# Reading side-chain swaps in a histidine kinase minibinder

The binder covers a patch of a Rhodospirillales histidine kinase where strands and neighboring loops present a mix of hydrophobic, polar and acidic side chains. The target sequence may be just one domain of that protein.

Target: MFKCSHAQNTDWKTTLDDCLHNLEKNSSANLGFLYITEPIAPFLSSILETLKADTGIEKWVGSVGMGICAIGNDEGKEYFDVPAIAILTAYLPPDSFEIMETIDEIVDEHVDEPIDENDLSQVPPIILIHADCGNEQVLEIMNDIAIGTEGYLLGALTLSEAPKHHAAGCVTGGGVSGLILNSEVNVVTALTQGCQPIGISHQITECSENFIIGLDGRNAVEVFQEDIGDILSRDLDKTAGFVHVALPVLGSDTGDYVVRNLLGVDPEEGVFAIAAPVEPGDQLMFVNRDSNTAQKDLAEMVLKLQKRAENSIKGGIYISCIARGPNMFGEVNAEIQIIKNILGNIPLIGLYANGEISNNRLYSYTGVLTLFT

Starting 68-residue minibinder: MTRREVIKLTAKLAFPDFSEEEIEALTDAVLDAREKGMGSPALQKQRRKLSKDKEKSFVFEKIVRLFV

The predicted pose of the binder on its target:
């Protein structure tokens, strides 16, 4: 049984009161999810204490976000730059989940190589994480968790001025924390991007650090200009859209790509910069952020996920990028409304992140939807 | 090129509307974070300055992740 409530108001206490007033009673619930916006980040501890007292739920997982979203009380809403709270209460089978306490540094341990044949971890756990963007080792910590648990990581890189901006049983921060789900909890998950390929894939033939100098043995800027064309450049400037790059995910059996920012172009020097280190031989394709493509891709992803859930959806979690939402979909609530139009009034909580994690990989410009079935 | 020169040129390309002073401040903040980590006061100061412009803030965090 999953229940969701969300509200915005002028201050944290009124916002929480509204949220709790609208929350359907869920007396069997043993787990809570909490997302709050940056304006009320200093009150995370007070909010969490009040939630524990009012609901009787002790185990909470959540974060401050630069934005949050929810489907609850028959509406889909997105909240940015205002005091807002979203909560999702759930009952999961006892012993099916565990709060993962904060890991804030790499620990040098000798890992036992032999695998116990009777090890119940043969079905990989699913691990929802909130990873503090302010920790310099955060990506290494994520990798260590993925290796050590053999789990499927999904979640968010989070950024807040509050040093402790996570909930994992208690208020915490500075590292990676979250929720471990074992095989007794059925979930389906998928991602959506919203970038349209422009031209073809190219091989990087000359580069320095994050600067691309040569593609397919040619001047990189000339290849860029040929692929993007005049019409696309003019339209994108009017809508503040961006051309970026797609890099293949190494070892992907499905031909997956990650999108990385095209930071800028220097026509005089014949180079452009991207937000990733590169090596000669790497593949690169230009992509366009396009609102219509993003809407169609989101809808297709939600429909496919609904089919995989076989119409047995209890609730969900949506991690989206801060570069999505109104800036990509045209207006506030448009992104969450696409999900609501397809799934209906399912209980759903979401966060706008500084990086989206799915299948142990970090994405940009991505939405990750996870449904409890 | 030196590490500073790589960071500065990247920042110039990413923020073509920024003054030379603003680019130097961003570059200094990234370099300070490389030395002191993500708790760098200079980095936090730049994050606060950019927080009002979500697009610029997003791009800045990509640069920080690239170099720090």
């Amino acid at each position: 049984m999953f229940k969701c409530s969300h509200a915005q108001n002028t201050d944290w206490k009124t916002t929480l009161d509204d949220c709790l007033h609208n929350l359907e009673k869920n007396s069997s619930a043993n787990l809570g999810f909490l997302y709050i916006t940056e304006p009320i980040a200093p009150f995370l501890s007070s909010i969490l204490e009040t939630l524990k007292a009012d609901t009787g739920i002790e185990k909470w997982v959540g974060s401050v976000g630069m934005g949050i979203c929810a489907i609850g009380n028959d509406e889909g809403k997105e909240y940015f730059d205002v005091p807002a709270i979203a909560i999702l209460t759930a009952y999961l089978p006892p012993d099916s989940f565990e709060i993962m306490e904060t890991i804030d540094e790499i620990v040098d341990e000798h890992v036992d190589e032999p695998i116990d044949e009777n090890d119940l971890s043969q079905v990989p756990p699913i691990i929802l994480i909130h990873a503090d963007c302010g920790n310099e080792q955060v990506l290494e910590i994520m990798n260590d968790i993925a290796i050590g648990t053999e789990g499927y990581l999904l979640g968010a890189l989070t950024l807040s001025e509050a040093p402790k901006h996570h909930a994992a049983g208690c208020v915490t921060g500075g590292g990676v924390s979250g929720l471990i789900l074992n095989s007794e909890v059925n979930v389906v998950t998928a991602l959506t991007q919203g970038c349209q390929p422009i031209g073809i894939s190219h091989q990087i033939t000359e580069c320095s650090e994050n600067f691309i100098i040569g593609l397919d043995g040619r001047n990189a800027v000339e290849v860029f200009q040929e692929d993007i064309g005049d019409i696309l450049s003019r339209d994108l400037d009017k809508t503040a859209g961006f051309v970026h790059v797609a890099l293949p995910v190494l070892g992907s059996d499905t031909g997956d790509y990650v999108v990385r920012n095209l930071l800028g172009v220097d026509p005089e020097e014949g180079v452009f910069a991207i937000a990733a280190p590169v090596e000669p031989g790497d593949q690169l394709m230009f992509v366009n952020r396009d609102s219509n493509t993003a809407q169609k891709d989101l809808a297709e992803m939600v429909l496919k996920l609904q089919k995989r859930a076989e119409n047995s959806i209890k609730g969900g979690i949506y991690i989206s990028c801060i570069a999505r939402g109104p800036n990509m979909f045209g207006e506030v609530n448009a992104e969450i409304q696409i999900i609501k139009n397809i799934l209906g009034n399912i209980p759903l909580i979401g966060l706008y992140a500084n990086g989206e994690i799915s299948n142990n990989r970090l994405y940009s410009y991505t939405g990750v939807l996870t449904l409890f079935t | 090129m030196t590490r500073r020169e790589v960071i500065k040129l990247t920042a110039k390309l990413a923020f073509p509307d920024f003054s030379e002073e603003e680019i130097e401040a961003l570059t200094d903040a990234v370099l300070d974070a490389r030395e002191k980590g993500m708790g760098s006061p200079a980095l936090q100061k730049q994050r606060r300055k950019l927080s009002k412009d979500k697009e610029k803030s997003f791009v800045f965090e990509k640069i920080v992740r690239l170099f720090v």

Every structure here is a computed model, and every binding outcome is a prediction drawn from such models, not a measurement. Each design is made from, and compared with, the best so far, called the template. Swaps are always in the binder.

## M38L

Q: What does M38L, in a binder loop, do?

A: Predicted affinity is essentially unchanged, so the template stays. Met38 lies against the target's Gly134, Asn135 and Glu136. Leucine, also hydrophobic, loses only Asn135, apparently at little cost.

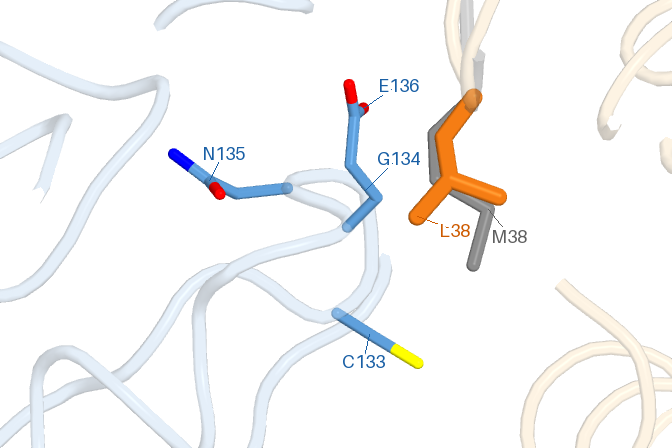
M38L beside target Gly134, Asn135 and Glu136, with the old side chain gray, the new one orange and target residues blue. Only one of the repeated predictions is pictured each time, with dashes for its possible hydrogen bonds; the description keeps to bonds found in a majority of the models.

## L13Q and L66Q

Q: How do L13Q in helix 1 and L66Q in helix 4 fare together?

A: Predicted affinity is far lower, and both are dropped. In the template, Leu13 rests on target Phe211, Gly264 and Asp266, and Leu66 on Asn210, Ala275 and Ala276. Polar amides probably suit these largely nonpolar spots poorly, but the design has no reliable pose, and neither swap can be singled out.

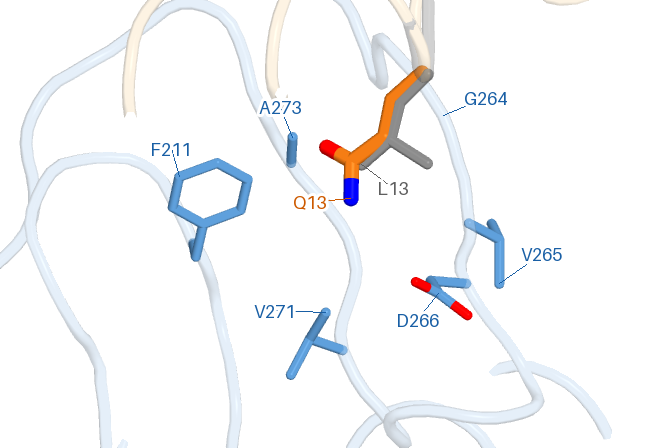
L13Q, overlaid on the template's pose, near target Phe211, Gly264 and Asp266.

## A14L, M38W and L66Y

Q: What follows from the bulkier side chains of A14L, M38W and L66Y?

A: A large predicted loss, so the template is kept. Binder Ala14 originally touches target Leu263, Met38 the Gly134 loop, and Leu66 the area around Ala275. Any of the replacements might crowd its site, though the modeled placement is too uncertain to show which.

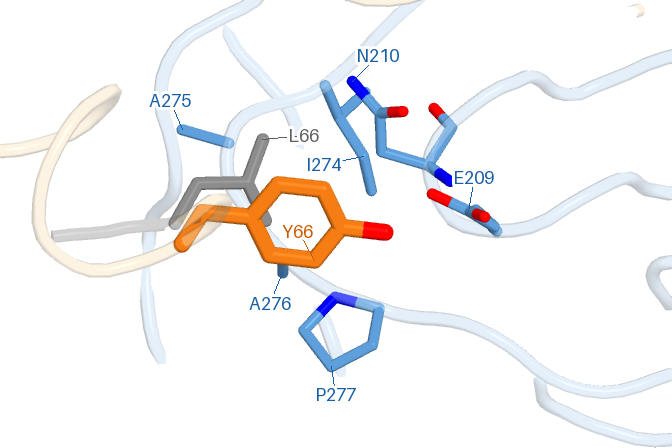
L66Y near target Asn210, Ala275, Ala276 and Pro277.

## R48K

Q: Does R48K in helix 3 alter the prediction?

A: Predicted affinity holds level, and Arg48 remains. The arginine only grazes target Glu161. Lysine keeps the charge but has no lasting contact, suggesting there is little to lose here.

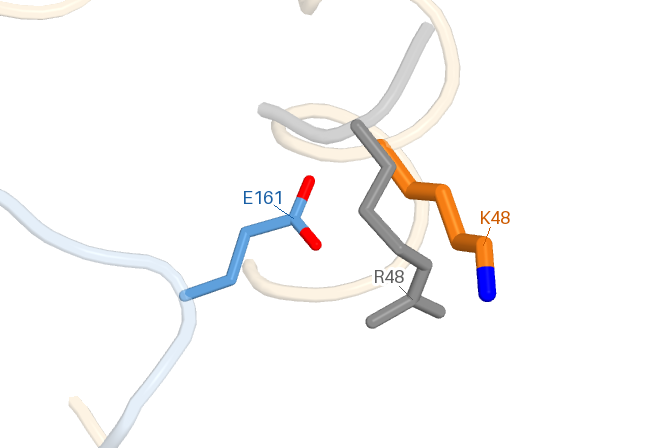
R48K near target Glu161.

## K62A

Q: What is the effect of K62A in helix 4?

A: Predicted affinity increases, and this design becomes the template. Lys62 hydrogen-bonds to target Ser364, whereas alanine just brushes Asn261 and Ala275. Meanwhile, binder Glu61 gains contact with target Asn354, and binder Ile63 with target Leu263. Removing a long, charged side chain may let the helix settle better, outweighing the lost bond.

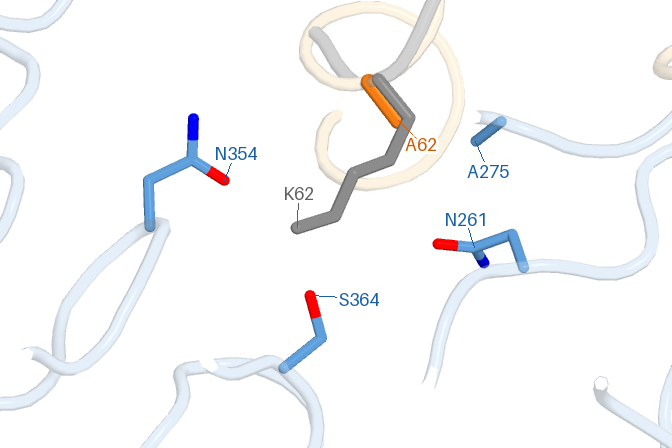
K62A among target Asn261, Ala275, Asn354 and Ser364.

## V6Q and F58H

Q: How do V6Q in helix 1 and F58H in helix 4 compare with the template?

A: They draw even in the prediction and are not adopted. Gln6 keeps valine's contact with target Glu209, reaches Phe211 and hydrogen-bonds to Asn210. His58 retains phenylalanine's contacts with target Ile322, Ala323 and Tyr365, losing Cys321 but hydrogen-bonding to Asn354. The new bonds may merely repay the cost of taking polar groups out of water.

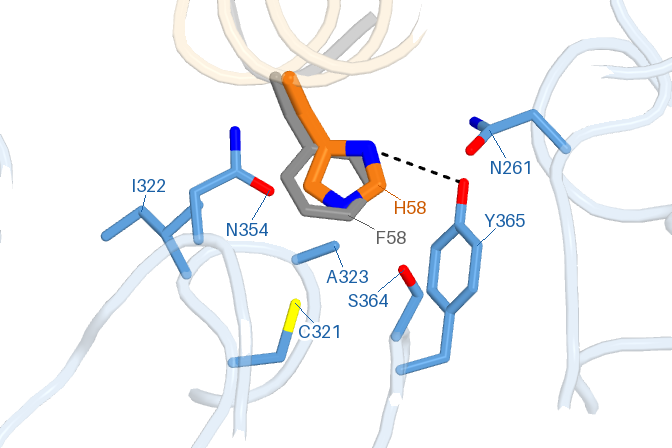
F58H near target Cys321, Ile322, Ala323, Asn354 and Tyr365.

## A14G and R47Q

Q: What happens with A14G in helix 1 and R47Q in helix 3?

A: The pair comes out far behind in the prediction and is discarded. The template's Ala14 touches target Leu263, and its Arg47 lies against Leu159. Glycine removes a methyl group and tends to destabilize helices, while glutamine is shorter than arginine and uncharged. Either could matter, and no dependable pose emerges to explain the result.

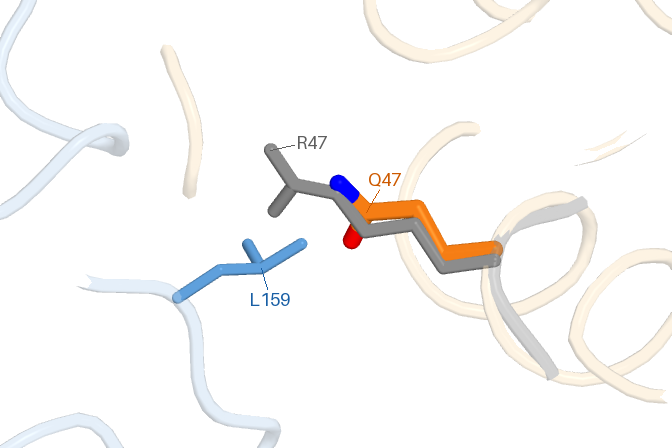
R47Q, overlaid on the template's pose, near target Leu159.

## G39R

Q: What does the loop swap G39R do?

A: Predicted affinity barely moves, and the template stands. Gly39 has no stable contact, while arginine forms a salt bridge with target Asp132 and leans on Pro163. These contacts alone do not explain the tie.

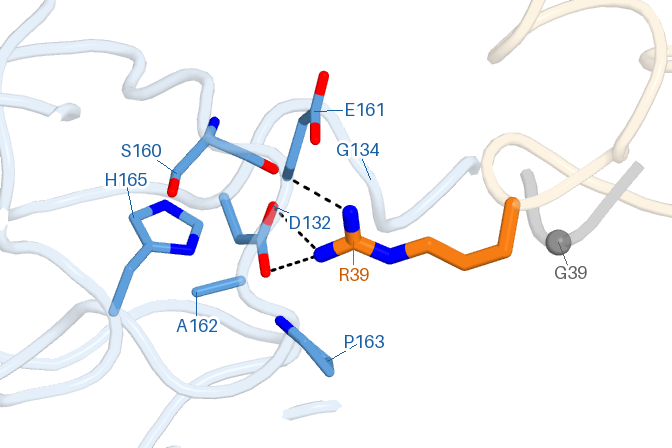
G39R near target Asp132 and Pro163.

## M1S, V6F and E61Y

Q: Where do M1S, V6F and E61Y leave the design?

A: Predicted affinity decreases, and none is kept. Neither residue at position 1 holds a target contact. Phe6 adds target Ser208 and Phe211 to valine's Glu209. Tyr61 keeps glutamate's contact with target Leu159 but trades Asn354 for Cys133, and binder Arg47 gains a hydrogen bond to the target's Ser160 backbone. The rings may fit awkwardly, though the contacts identify no culprit.

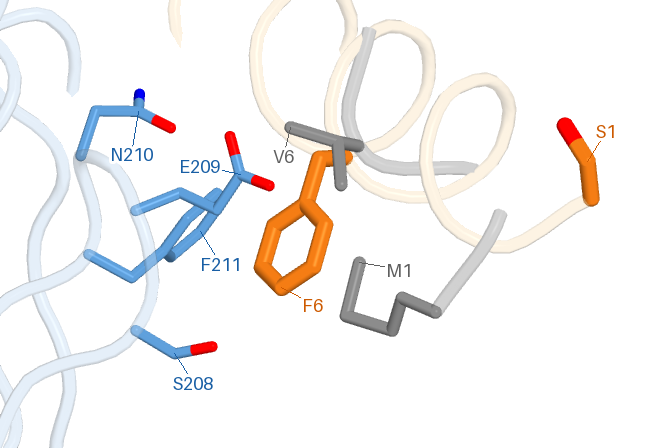
V6F and M1S, with target Ser208, Glu209 and Phe211.

## E61D

Q: How does shortening a helix 4 side chain with E61D play out?

A: The prediction is a tie, so Glu61 stays. Glutamate lies against target Leu159 and Asn354, while aspartate leaves Leu159 and hydrogen-bonds to Asn354. Binder Arg48 and Lys54 also lose touch with target Glu161 and Ile322, respectively. The new bond may offset the lost packing.

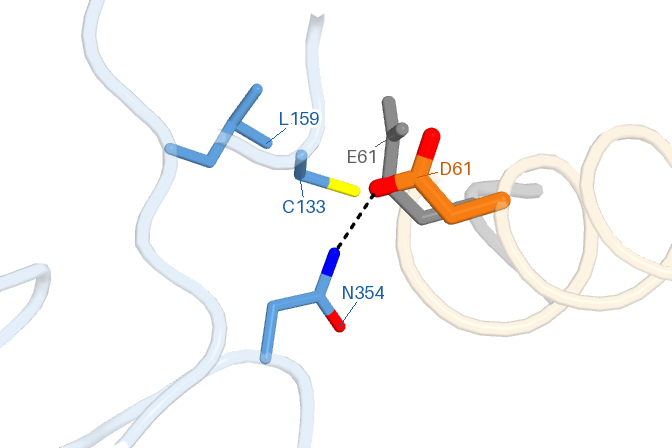
E61D near target Leu159 and Asn354.

## L9R and K54P

Q: What comes of L9R in helix 1 with K54P in helix 4?

A: The design comes out ahead in the prediction, and both swaps enter the template. Arg9 preserves leucine's contact with target Phe211 and adds a salt bridge to Asp266. Its long stalk and charged tip plausibly suit a ring bordered by acids. Pro54 gives up lysine's salt bridge to target Asp81 and only skims Ile322. Either swap could contribute.

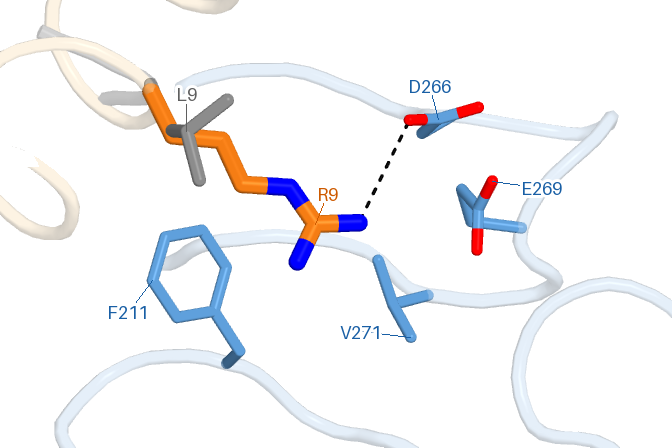
L9R near target Phe211, Asp266 and Glu269.

## R9V and R48V

Q: What do two valines, R9V and R48V, do?

A: They are expected to hurt, and both arginines stay. Val9 still touches target Phe211 but cannot form the salt bridge to Asp266, and Val48 retains only a faint contact with Glu161. Since R48K loses that contact without predicted harm, position 9 is the likelier cause.

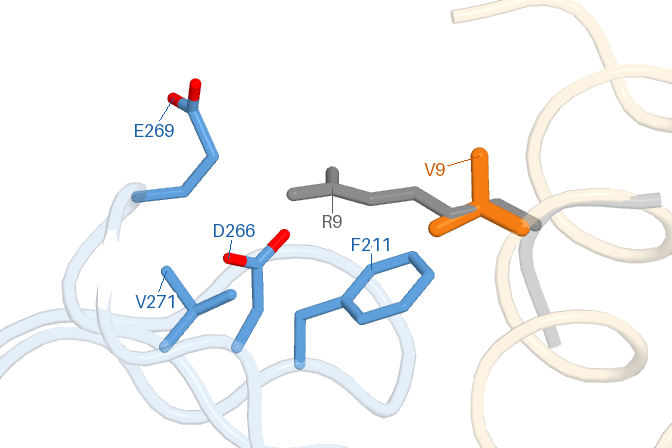
R9V near target Phe211, Asp266 and Glu269.

## L13F, G39R and F67L

Q: How does the combination of L13F, G39R and F67L fare?

A: Predicted affinity is higher, and all three are carried forward. Leu13 touches target Gly264 and Asp266 in the outgoing template, while Phe13 also spreads over Phe211, Val265, Val271 and Ala273. Arg39 again meets target Asp132 and Pro163, now with a hydrogen bond to the Ser160 backbone. Leu67 loses phenylalanine's marginal contact with target Asn210, and binder Arg9 switches its salt bridge from Asp266 to Glu269.

G39R alone is neutral in an earlier template, so the ring's fuller coverage of a hydrophobic patch is a plausible explanation, though L13F is never tried alone.

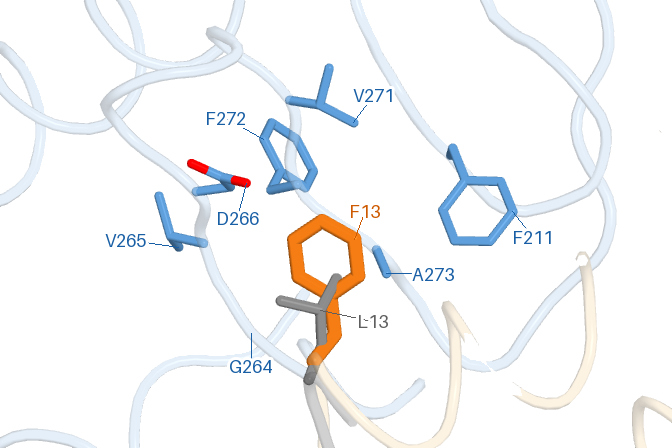
L13F among target Phe211, Gly264, Val265, Asp266, Val271 and Ala273.

## F13K

Q: What is the result of F13K in helix 1?

A: Predicted affinity decreases sharply, so Phe13 is retained. Lysine still touches target Phe211 and Gly264 and forms salt bridges with Asp266 and Glu269, but abandons Val265, Val271 and Ala273. Charge pairing apparently cannot replace hydrophobic packing here, consistent with the design containing L13Q.

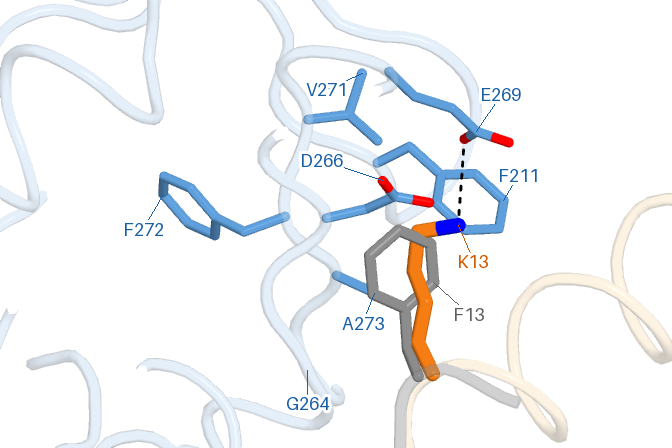
F13K near target Phe211, Asp266, Glu269, Val271 and Ala273.

## M38F and R48A

Q: Do M38F and R48A shift the prediction?

A: Predicted affinity stays about the same, as does the template. Phe38 adds target Asn135 to methionine's contacts and makes a backbone hydrogen bond to Glu136. Ala48 loses the salt bridge that Arg48 now forms with target Glu161. The effects may cancel, or both may be small.

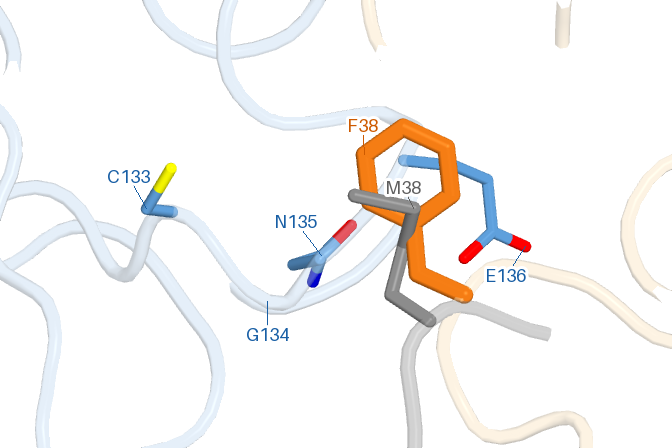
M38F beside target Gly134, Asn135 and Glu136.

## V6L and M38N

Q: What about V6L in helix 1 with M38N in the loop?

A: There is no clear predicted gain or loss, and neither is adopted. Leu6 touches target Glu209 and Phe211, as valine now does. Asn38 leaves target Gly134 for Asn135 and makes a backbone hydrogen bond to Glu136, while binder Arg3 loses its salt bridge to Glu209. Both swapped positions seem fairly tolerant.

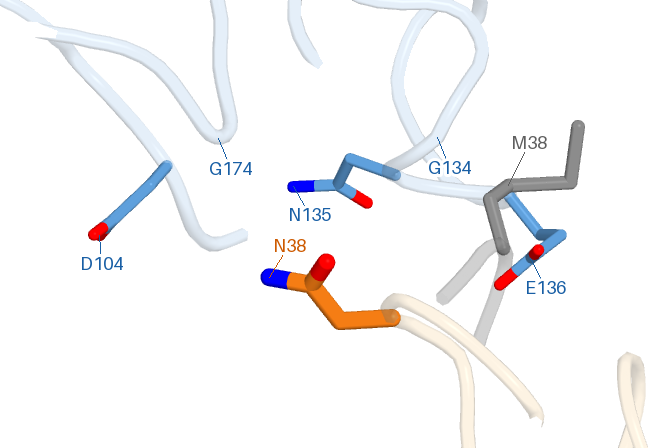
M38N near target Gly134, Asn135 and Glu136, with the template overlaid on the new pose.

## The overall best design

It carries L9R, L13F, G39R, K54P, K62A and F67L. Its predicted affinity is far higher than the starting design's, and its interface is modeled with confidence.

Sequence: MTRREVIKRTAKFAFPDFSEEEIEALTDAVLDAREKGMRSPALQKQRRKLSKDPEKSFVFEAIVRLLV

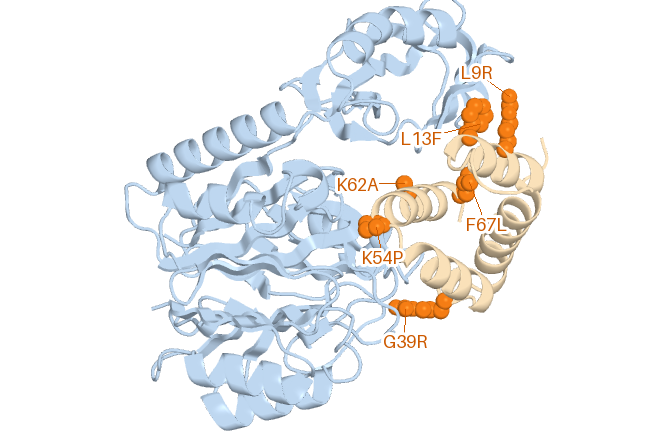
The final complex, with the target pale blue, the binder pale orange and side chains that differ from the start as orange spheres.

## What this target wants

In helix 1, the predictions favor a large hydrophobic residue at position 13, with phenylalanine covering target Phe211, Val265, Val271 and Ala273. They also favor arginine at 9, which can lie on Phe211 while reaching Asp266 or Glu269.

In helix 4, they favor alanine over lysine at 62. Binder Phe58 sits against target Ile322 and Tyr365, where histidine also seems tolerated, and Leu66 covers Ala275 to Pro277. Leu66, Ala14 and Arg47 are worth keeping, although the evidence comes only from combined swaps. Binder positions 38 and 48 appear more permissive, and Arg39 pairs with target Asp132 without a predicted benefit by itself.

The predictions argue most clearly against lysine at 13 and, less directly, against glutamine there, valine at 9, and aromatic rings at 6 and 61 together. Added salt bridges and hydrogen bonds are not expected to help automatically, least of all when they displace hydrophobic packing.